Tuning an antibody Fv against a MerR-type helix-turn-helix protein

The starting design is an antibody Fv modelled against an HTH MerR-type domain-containing protein from a Lachnospiraceae bacterium. All structures and binding effects here come from computation, not from experiments.

Target sequence: MESEYVSIGELVRITNCRYSTLKYYTEEGLLDFEQEEENLTRRFPRERAVGQVNEIQKLKKEGHNIAEIKDILR

Starting design: VH: EVKLVESGGDLVKPGGSLKLSCAASGFTFSDSVMSWVRQTPDKRLEWVATINSDGSSTYYPDSVKGRFTISRDNAKNTLYLQMSSLKSEDTAMYYCARLESEDFPSIDYWGQGTTVTVSS VL: DIELTQSPSSLTVTAGEKVTMSCKSSQSLVDDDTGLSKLTWYQQKPGQPPKLLIYWASRRQSGVPDRFTGSGSGRDFTLTISSVQAEDLAVYYCQNALTTPITFGAGTKLELK

Co-folded model of the target and the binder:
Amino acid sequence: MESEYVSIGELVRITNCRYSTLKYYTEEGLLDFEQEEENLTRRFPRERAVGQVNEIQKLKKEGHNIAEIKDILR
Amino acid sequence: EVKLVESGGDLVKPGGSLKLSCAASGFTFSDSVMSWVRQTPDKRLEWVATINSDGSSTYYPDSVKGRFTISRDNAKNTLYLQMSSLKSEDTAMYYCARLESEDFPSIDYWGQGTTVTVSS
Amino acid sequence: DIELTQSPSSLTVTAGEKVTMSCKSSQSLVDDDTGLSKLTWYQQKPGQPPKLLIYWASRRQSGVPDRFTGSGSGRDFTLTISSVQAEDLAVYYCQNALTTPITFGAGTKLELK
């Protein structure tokens, strides 16, 4: 049974996307997460986060930069 | 609160061996990428070793490769550095360091350090 | 190996002054995937371990005061302190966070009059 939430490290494995790229998406507001305290590990809802990464990567392959992707996914 | 506490620093003779430990708490140690970084007496910082979260990959600069071994025990939340064939240039403060990740090796937390002195 | 050259090696200023220090990389630190420059700045106060200050050249770590500003990209980076405080007495190091081997600049020592 898969966990409802994943860490960024688990998300790296699921999506095959580098940690630094996922951190960037998170800081740009493109990935939803939950965090109890600033110093604690961010928790990402598994299905939602995987879907968000896949959509971002699809738009990147279509030639969009991050600013355009933010506008598209608003 | 994240805590990294190094121990095992000592005075040793050239050619000697020493094992450093770092006790970790306040975070999920088994998910972390860890390093040792040393600060020599002239205050320069040198990366010494990196180990990924499950211990399957280790990395070293040429200056210590073959002499130093980084390891971890995730059940004990402890990082280790086994040093052998020590040289005077290994004299330094050794810091336990938590990296953001393997592909983003910024150090988001440093321990207090433990001093290794290699002298005749 | 990526070499980082910091300048000046030391500087002495009066509290309240603006200071600027440089870190120059022998190779570009731009991450092709994100376009960000993977340069990290650390502050090391006397008798303490280093502390992370700035990542990706310009993003402040949580808890770092607004007076600290990182700027630059590619190979040329600057750390600016807009109004130096007494507690900013430290050595400041830059670090290559793009690739292995992990390398550091030699540091810039900030002293207060």

H: and L: mark the antibody's heavy and light chains, and residues without a prefix are the target's. Numbering is sequential along each chain.

The Fv sits on a mostly helical stretch from Arg18 to Glu28, plus Lys60. In CDR-H3, H:Glu100 pairs with Lys23 and hydrogen bonds to Tyr19, H:Ser101 leans on Tyr19, and H:Asp103 engages Arg18 and Ser20. In CDR-L1, L:Asp31 and L:Asp33 also pair with Arg18, while L:Thr34 and L:Leu36 cover Tyr24. Framework L:Tyr55 and the CDR-L2 residues L:Trp56 and L:Arg59 gather around Glu27. Each step is compared with the working design, meaning the best one so far.

1. When H:Phe104Met + L:Leu36Arg is introduced into the starting design, predicted binding is essentially unchanged. The methionine lies against Tyr19 and Lys23, where the phenylalanine touched Ser20, and the arginine rests on Tyr24 as the leucine did. Its long aliphatic stem can plausibly stand in for leucine. Neither substitution is kept.

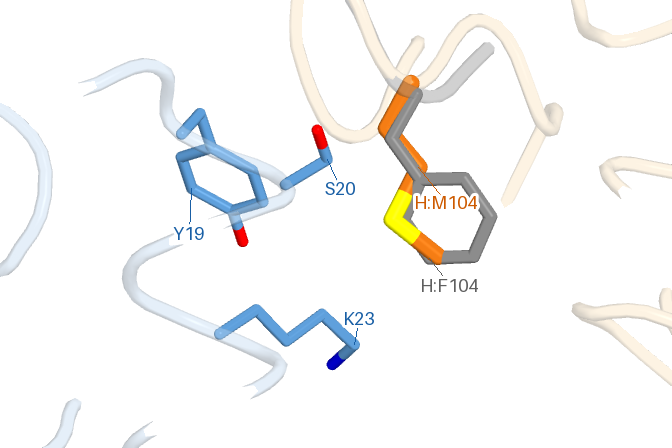
H:Phe104Met near Tyr19, Ser20 and Lys23, with the old side chain in gray, the new one in orange and target residues in blue. These views use one predicted model apiece and draw its polar contacts as dashes; only those that persist from model to model count as bonds in the text.

2. In simulations of the complex, the H:Glu102Thr + H:Phe104Asp variant is predicted to bind more favorably than the working design. H:Asp104 trades the ring's contact with Ser20 for a salt bridge to Lys23, while L:Tyr55 slips off that lysine. Position H:102 has no stable contact either way. The added charge pair is a plausible explanation, though the substitutions are not tested separately. Both are carried forward.

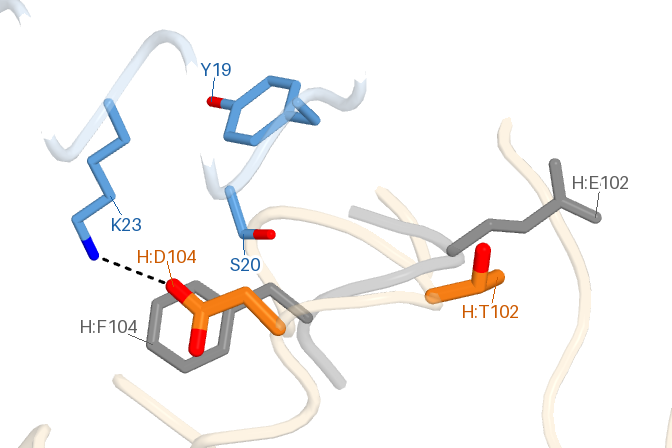
H:Glu102Thr + H:Phe104Asp, with Tyr19, Ser20 and Lys23.

3. L:Leu36Asn + L:Arg59Leu appears strongly unfavorable to predicted binding, and the complex cannot be modelled with confidence. In the working design both original residues lie against Tyr24, and L:Arg59 forms salt bridges with Glu27 and Glu28. Leucine cannot pair with those acids, and asparagine is a poorer partner for an aromatic face, so either could be responsible. The pair is dropped.

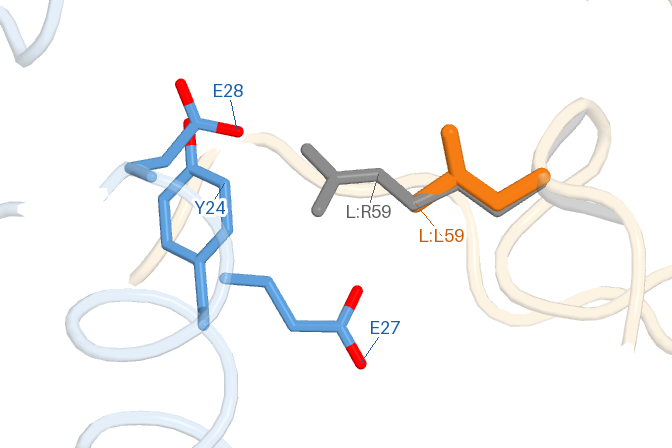
L:Arg59Leu overlaid on the earlier pose, with Tyr24, Glu27 and Glu28.

4. L:Tyr55Asn + L:Ser62Arg is likely very detrimental to predicted binding. L:Tyr55 normally rests against Glu27 and hydrogen bonds to it, and L:Ser62 in CDR-L2 hydrogen bonds to Glu38. Asparagine probably lacks the tyrosine's reach, and arginine is much bulkier than serine. No reliable placement emerges to check either idea, and the working design stands.

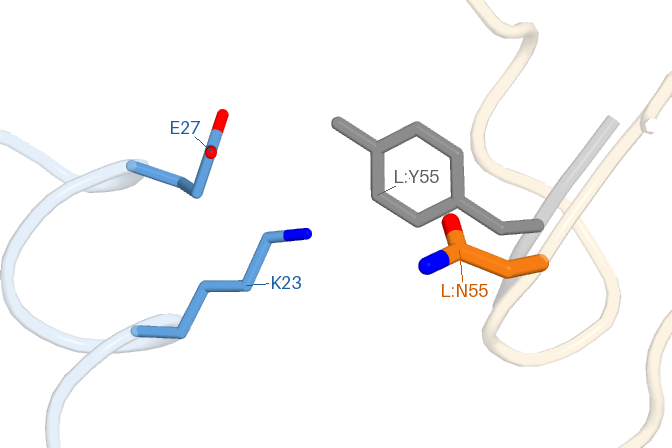
L:Tyr55Asn, with Lys23 and Glu27.

5. With H:Glu100Tyr + L:Asp33Trp + L:Lys38Gln introduced, predicted binding is greatly weakened. The tryptophan finds Ile66 and Ile69 and hydrogen bonds to Tyr25, but gives up the aspartate's salt bridges to Arg18 and Lys60. H:Tyr100 still touches Tyr19 and Lys23, without the glutamate's hydrogen bond or charge pair. L:Gln38 only grazes Ser20, to which the lysine hydrogen bonded, and H:Asp103 loses its bonds there too. The new nonpolar contact apparently cannot repay these polar losses, and the set is discarded.

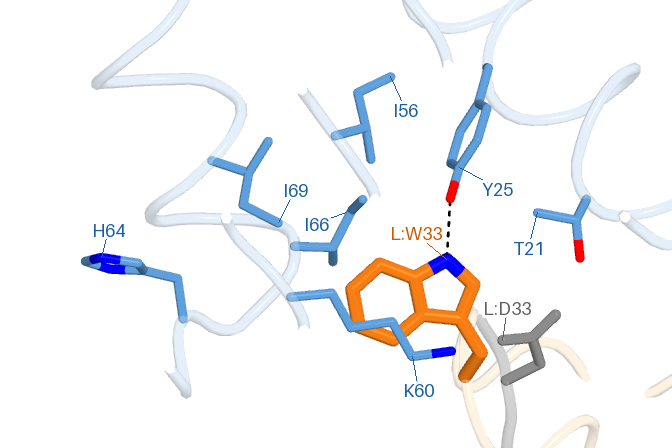
L:Asp33Trp, with Thr21, Tyr25, Lys60, Ile66 and Ile69 among the residues drawn.

6. Modelled with the target, the L:Lys38Phe variant is expected to bind more favorably than the working design. This CDR-L1 lysine hydrogen bonded to Ser20, but also held a positive charge close to Arg18. Phenylalanine settles against Ser20 with no charge at all. Relief of that repulsion, together with the ring's packing, probably outweighs the lost hydrogen bond. The substitution joins the working design.

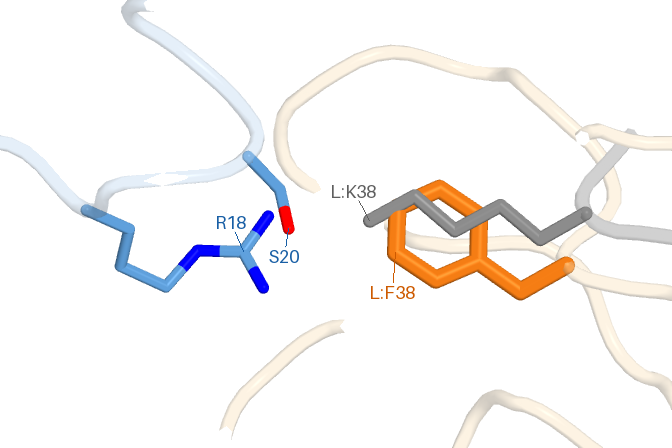
L:Lys38Phe, with Arg18 and Ser20.

7. H:Gly26Ser + L:Asp33Val + L:Tyr55His seems highly unfavorable to computed binding and yields no trustworthy complex. H:Gly26, in CDR-H1, has no steady contact to lose. L:Asp33, however, bridges Arg18 and Lys60 and hydrogen bonds to Thr21, which a valine side chain cannot do, and histidine may fall short of Glu27. The light-chain changes are the likelier culprits, and nothing is kept.

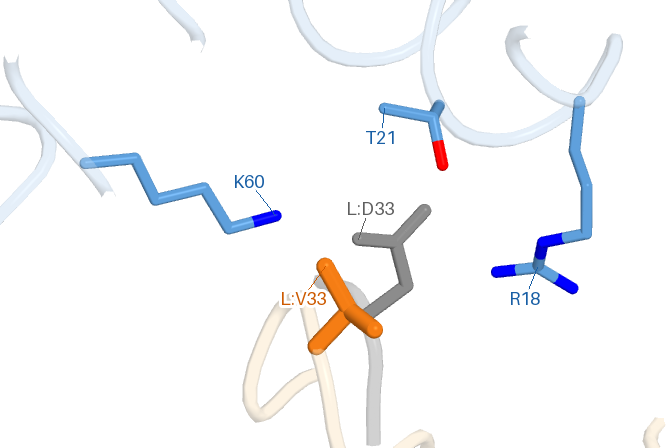
L:Asp33Val superimposed on the earlier pose, with Arg18, Thr21 and Lys60.

8. H:Glu100Asp + H:Asp104Lys + L:Arg59Lys is expected to be severely detrimental to binding, with the binding geometry left uncertain. By now H:Asp104 only brushes Ser20, but a lysine there would bring positive charge toward a basic patch. The other substitutions keep their charges while changing reach, toward Tyr19 and Lys23 at H:100 and toward Glu27 and Glu28 at L:59. The working design is retained.

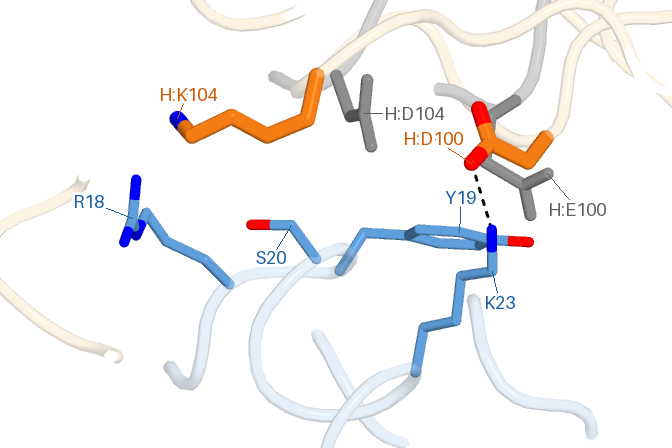
H:Glu100Asp + H:Asp104Lys, with Arg18, Tyr19, Ser20 and Lys23.

9. When H:Asp104Glu + L:Asp31Gly + L:Asp33His goes into the working design, predicted binding falls sharply and no dependable pose is found. The heavy-chain change merely lengthens a marginal side chain. The others strip CDR-L1 of the carboxylates that pair with Arg18 and, in the case of L:Asp33, with Lys60. That seems the more probable cause, and the variant is set aside.

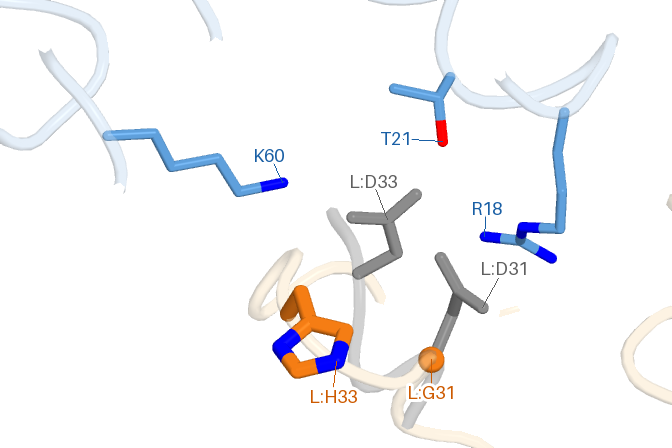
L:Asp31Gly + L:Asp33His laid over the earlier pose, with Arg18, Thr21 and Lys60.

10. In simulations, the H:Glu100Ser variant is predicted to bind less favorably than the working design. Glutamate lies along Tyr19 and Lys23, hydrogen bonding to the former and forming a salt bridge with the latter. Serine hardly reaches either, and L:Asp33 also loses its packing against Thr21. Length, charge or both appear to matter, so the glutamate stays.

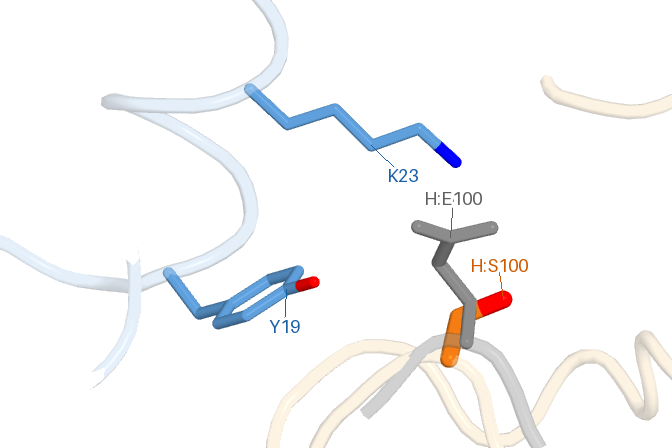
H:Glu100Ser, with Tyr19 and Lys23.

11. H:Glu100Asp, this time alone, seems unfavorable to predicted binding. Aspartate keeps the salt bridge and packing with Lys23 but loses touch with Tyr19. Charge alone is therefore not enough in this model, and glutamate's extra methylene probably lets the side chain fit better between the two. The substitution is not adopted.

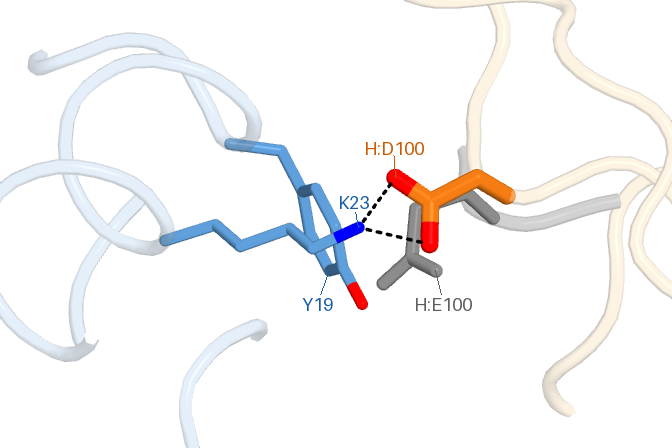
H:Glu100Asp, with Tyr19 and Lys23.

12. L:Leu36Trp + L:Arg59His is likely to do major harm to computed binding, and the Fv cannot be placed confidently. Tryptophan may crowd Tyr24 where leucine fits, while histidine is shorter than arginine and mostly neutral, a weak partner for Glu27 and Glu28. As in step 3, these positions change together, so their effects cannot be separated. Both are rejected.

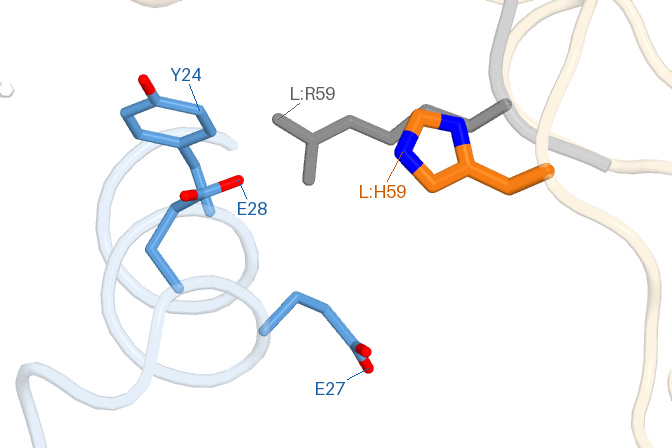
L:Arg59His, with Tyr24, Glu27 and Glu28.

13. When L:Thr34Phe is introduced, predicted binding is much weakened. The ring keeps threonine's contacts with Thr21 and Tyr24 and adds Tyr25, but its neighbor L:Asp33 loses its packing on Thr21 and its backbone hydrogen bond to Lys60. H:Asp103 shifts a hydrogen bond from the backbone of Ser20 to that of Tyr19, and L:Ser62 bonds to Glu38. The extra bulk seems to push CDR-L1 out of position, so threonine remains.

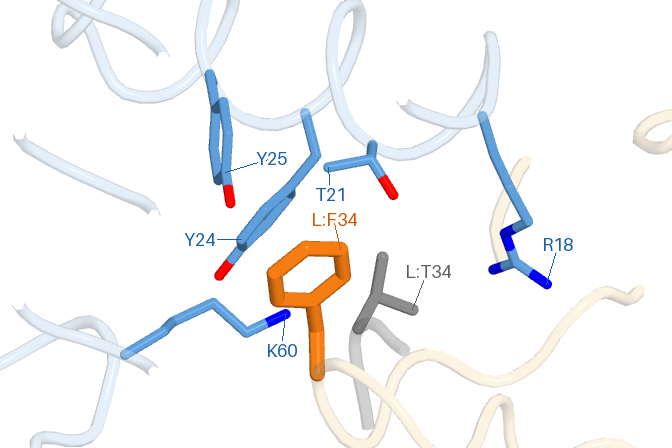
L:Thr34Phe, with Arg18, Thr21, Tyr24, Tyr25 and Lys60.

14. In complex with the target, the H:Pro105Tyr + H:Ile107Val + L:Pro101Thr variant is predicted to bind more favorably than the working design. None of these CDR-H3 and CDR-L3 positions steadily touches the target, before or after. H:Asp103 nonetheless gains packing on Arg18 and Ser20 and a hydrogen bond to the Tyr19 backbone, while H:Glu100 keeps only its salt bridge to Lys23. Replacing prolines may let the loops settle differently, but no single substitution can be credited. All are carried forward.

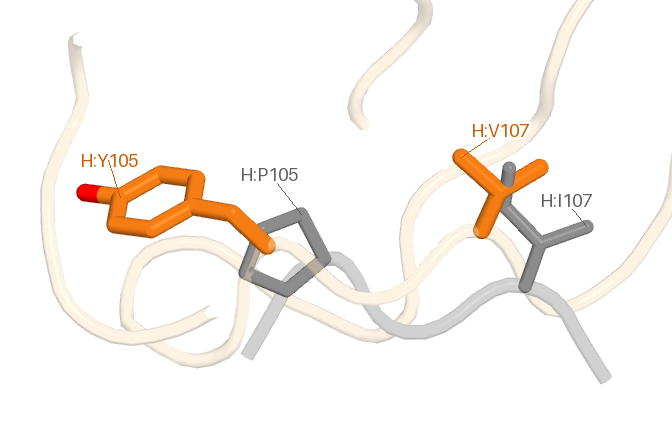
H:Pro105Tyr + H:Ile107Val, with no target residue near enough to draw.

15. H:Asp103Glu + L:Tyr55Leu looks strongly unfavorable to predicted binding, leaving no convincing pose. H:Asp103 pairs with Arg18 while hydrogen bonding to Ser20 and the Tyr19 backbone, an arrangement that a longer side chain could easily spoil. Leucine also lacks the hydroxyl that L:Tyr55 offers Glu27. Neither change is taken up.

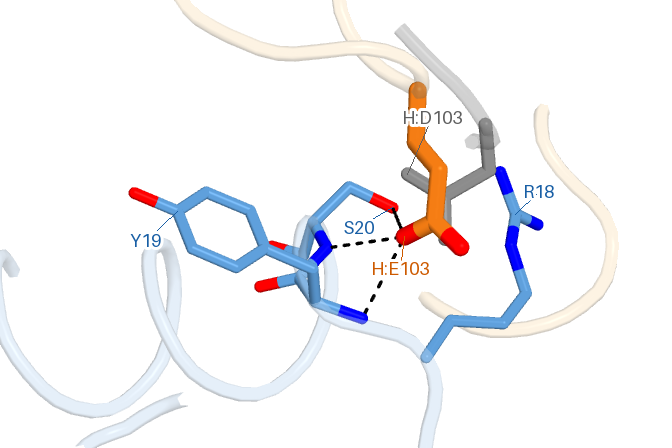
H:Asp103Glu, with Arg18, Tyr19 and Ser20.

16. L:Asp33Glu + L:Phe38Leu + L:Tyr55Arg is predicted to be very detrimental to binding, and the modelled complex is unreliable. Each change looks reasonable on paper: glutamate keeps the charge facing Arg18 and Lys60, leucine stays nonpolar beside Ser20, and arginine could pair with Glu27. Shape may matter as much as chemical class, though the cause is unresolved. The working design is unchanged.

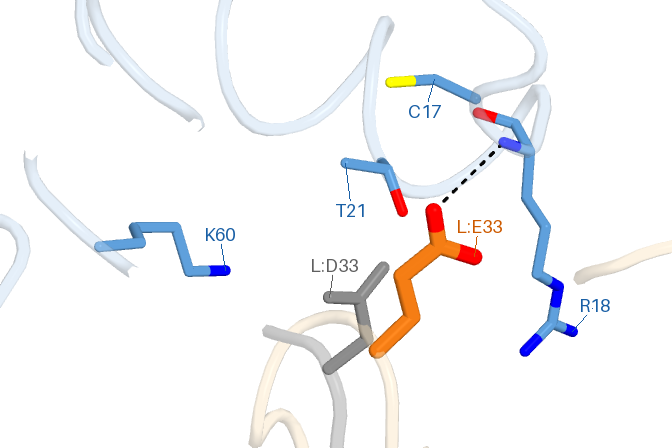
L:Asp33Glu, with Cys17, Arg18, Thr21 and Lys60.

17. With L:Asp33Tyr + L:Trp56Val introduced, predicted binding drops steeply and no credible placement is obtained. Tyrosine removes the charge between Arg18 and Lys60, and valine is too small to cover Lys23, Tyr24 and Glu27 as the tryptophan does. Either loss could account for the result, and the pair is discarded.

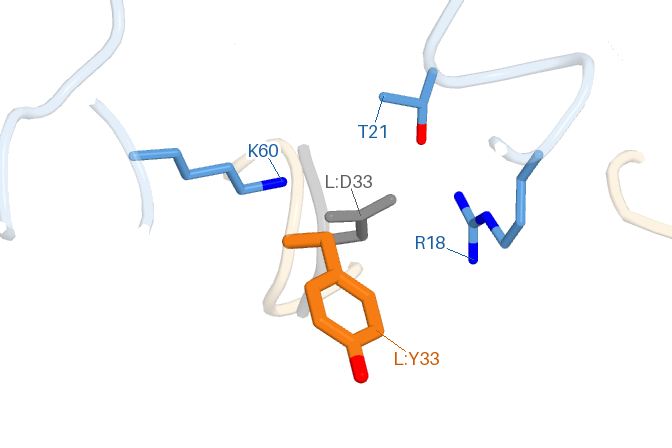
L:Asp33Tyr overlaid on the earlier pose, with Arg18, Thr21 and Lys60.

The best design overall is the one from step 14, carrying H:Glu102Thr + H:Phe104Asp + H:Pro105Tyr + H:Ile107Val + L:Lys38Phe + L:Pro101Thr. It is predicted to bind far better than the starting design, with moderate confidence in the modelled interface.

Final design: VH: EVKLVESGGDLVKPGGSLKLSCAASGFTFSDSVMSWVRQTPDKRLEWVATINSDGSSTYYPDSVKGRFTISRDNAKNTLYLQMSSLKSEDTAMYYCARLESTDDYSVDYWGQGTTVTVSS VL: DIELTQSPSSLTVTAGEKVTMSCKSSQSLVDDDTGLSFLTWYQQKPGQPPKLLIYWASRRQSGVPDRFTGSGSGRDFTLTISSVQAEDLAVYYCQNALTTTITFGAGTKLELK

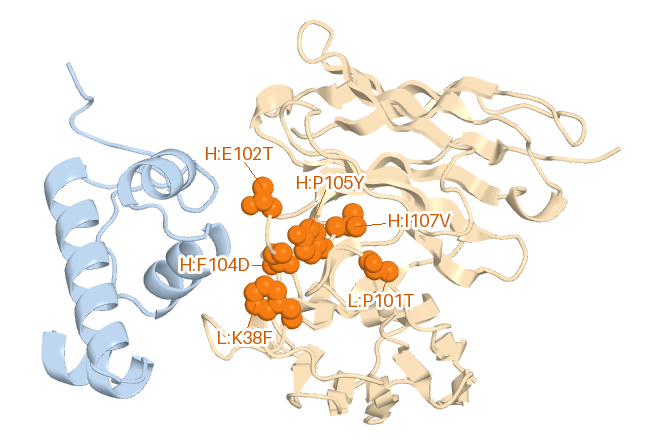
The final complex, with the target in pale blue, the binder in pale orange and side chains that differ from the start as orange spheres.

So what does this target want? The predictions favor acidic side chains facing its basic residues: aspartates at H:103, L:31 and L:33 around Arg18, with L:Asp33 also reaching Lys60, and glutamate rather than aspartate or serine at H:100 for Lys23. Beside Ser20 and Arg18, they prefer phenylalanine to lysine at L:38. H:Asp104 is retained, but its salt bridge does not persist.

Toward Tyr24, Glu27 and Glu28, the favored arrangement is compact L:Thr34, the aliphatic surface of L:Leu36, the rings of L:Tyr55 and L:Trp56, and positively charged L:Arg59. Every variant altering L:33, L:55 or L:59 fares far worse in the models, although always with other substitutions present.

The predictions argue against positive charge near Arg18, a bulky ring at L:34, and trading salt bridges for extra hydrophobic contact. They leave room for change in the CDR-H3 and CDR-L3 positions just behind the contacting residues.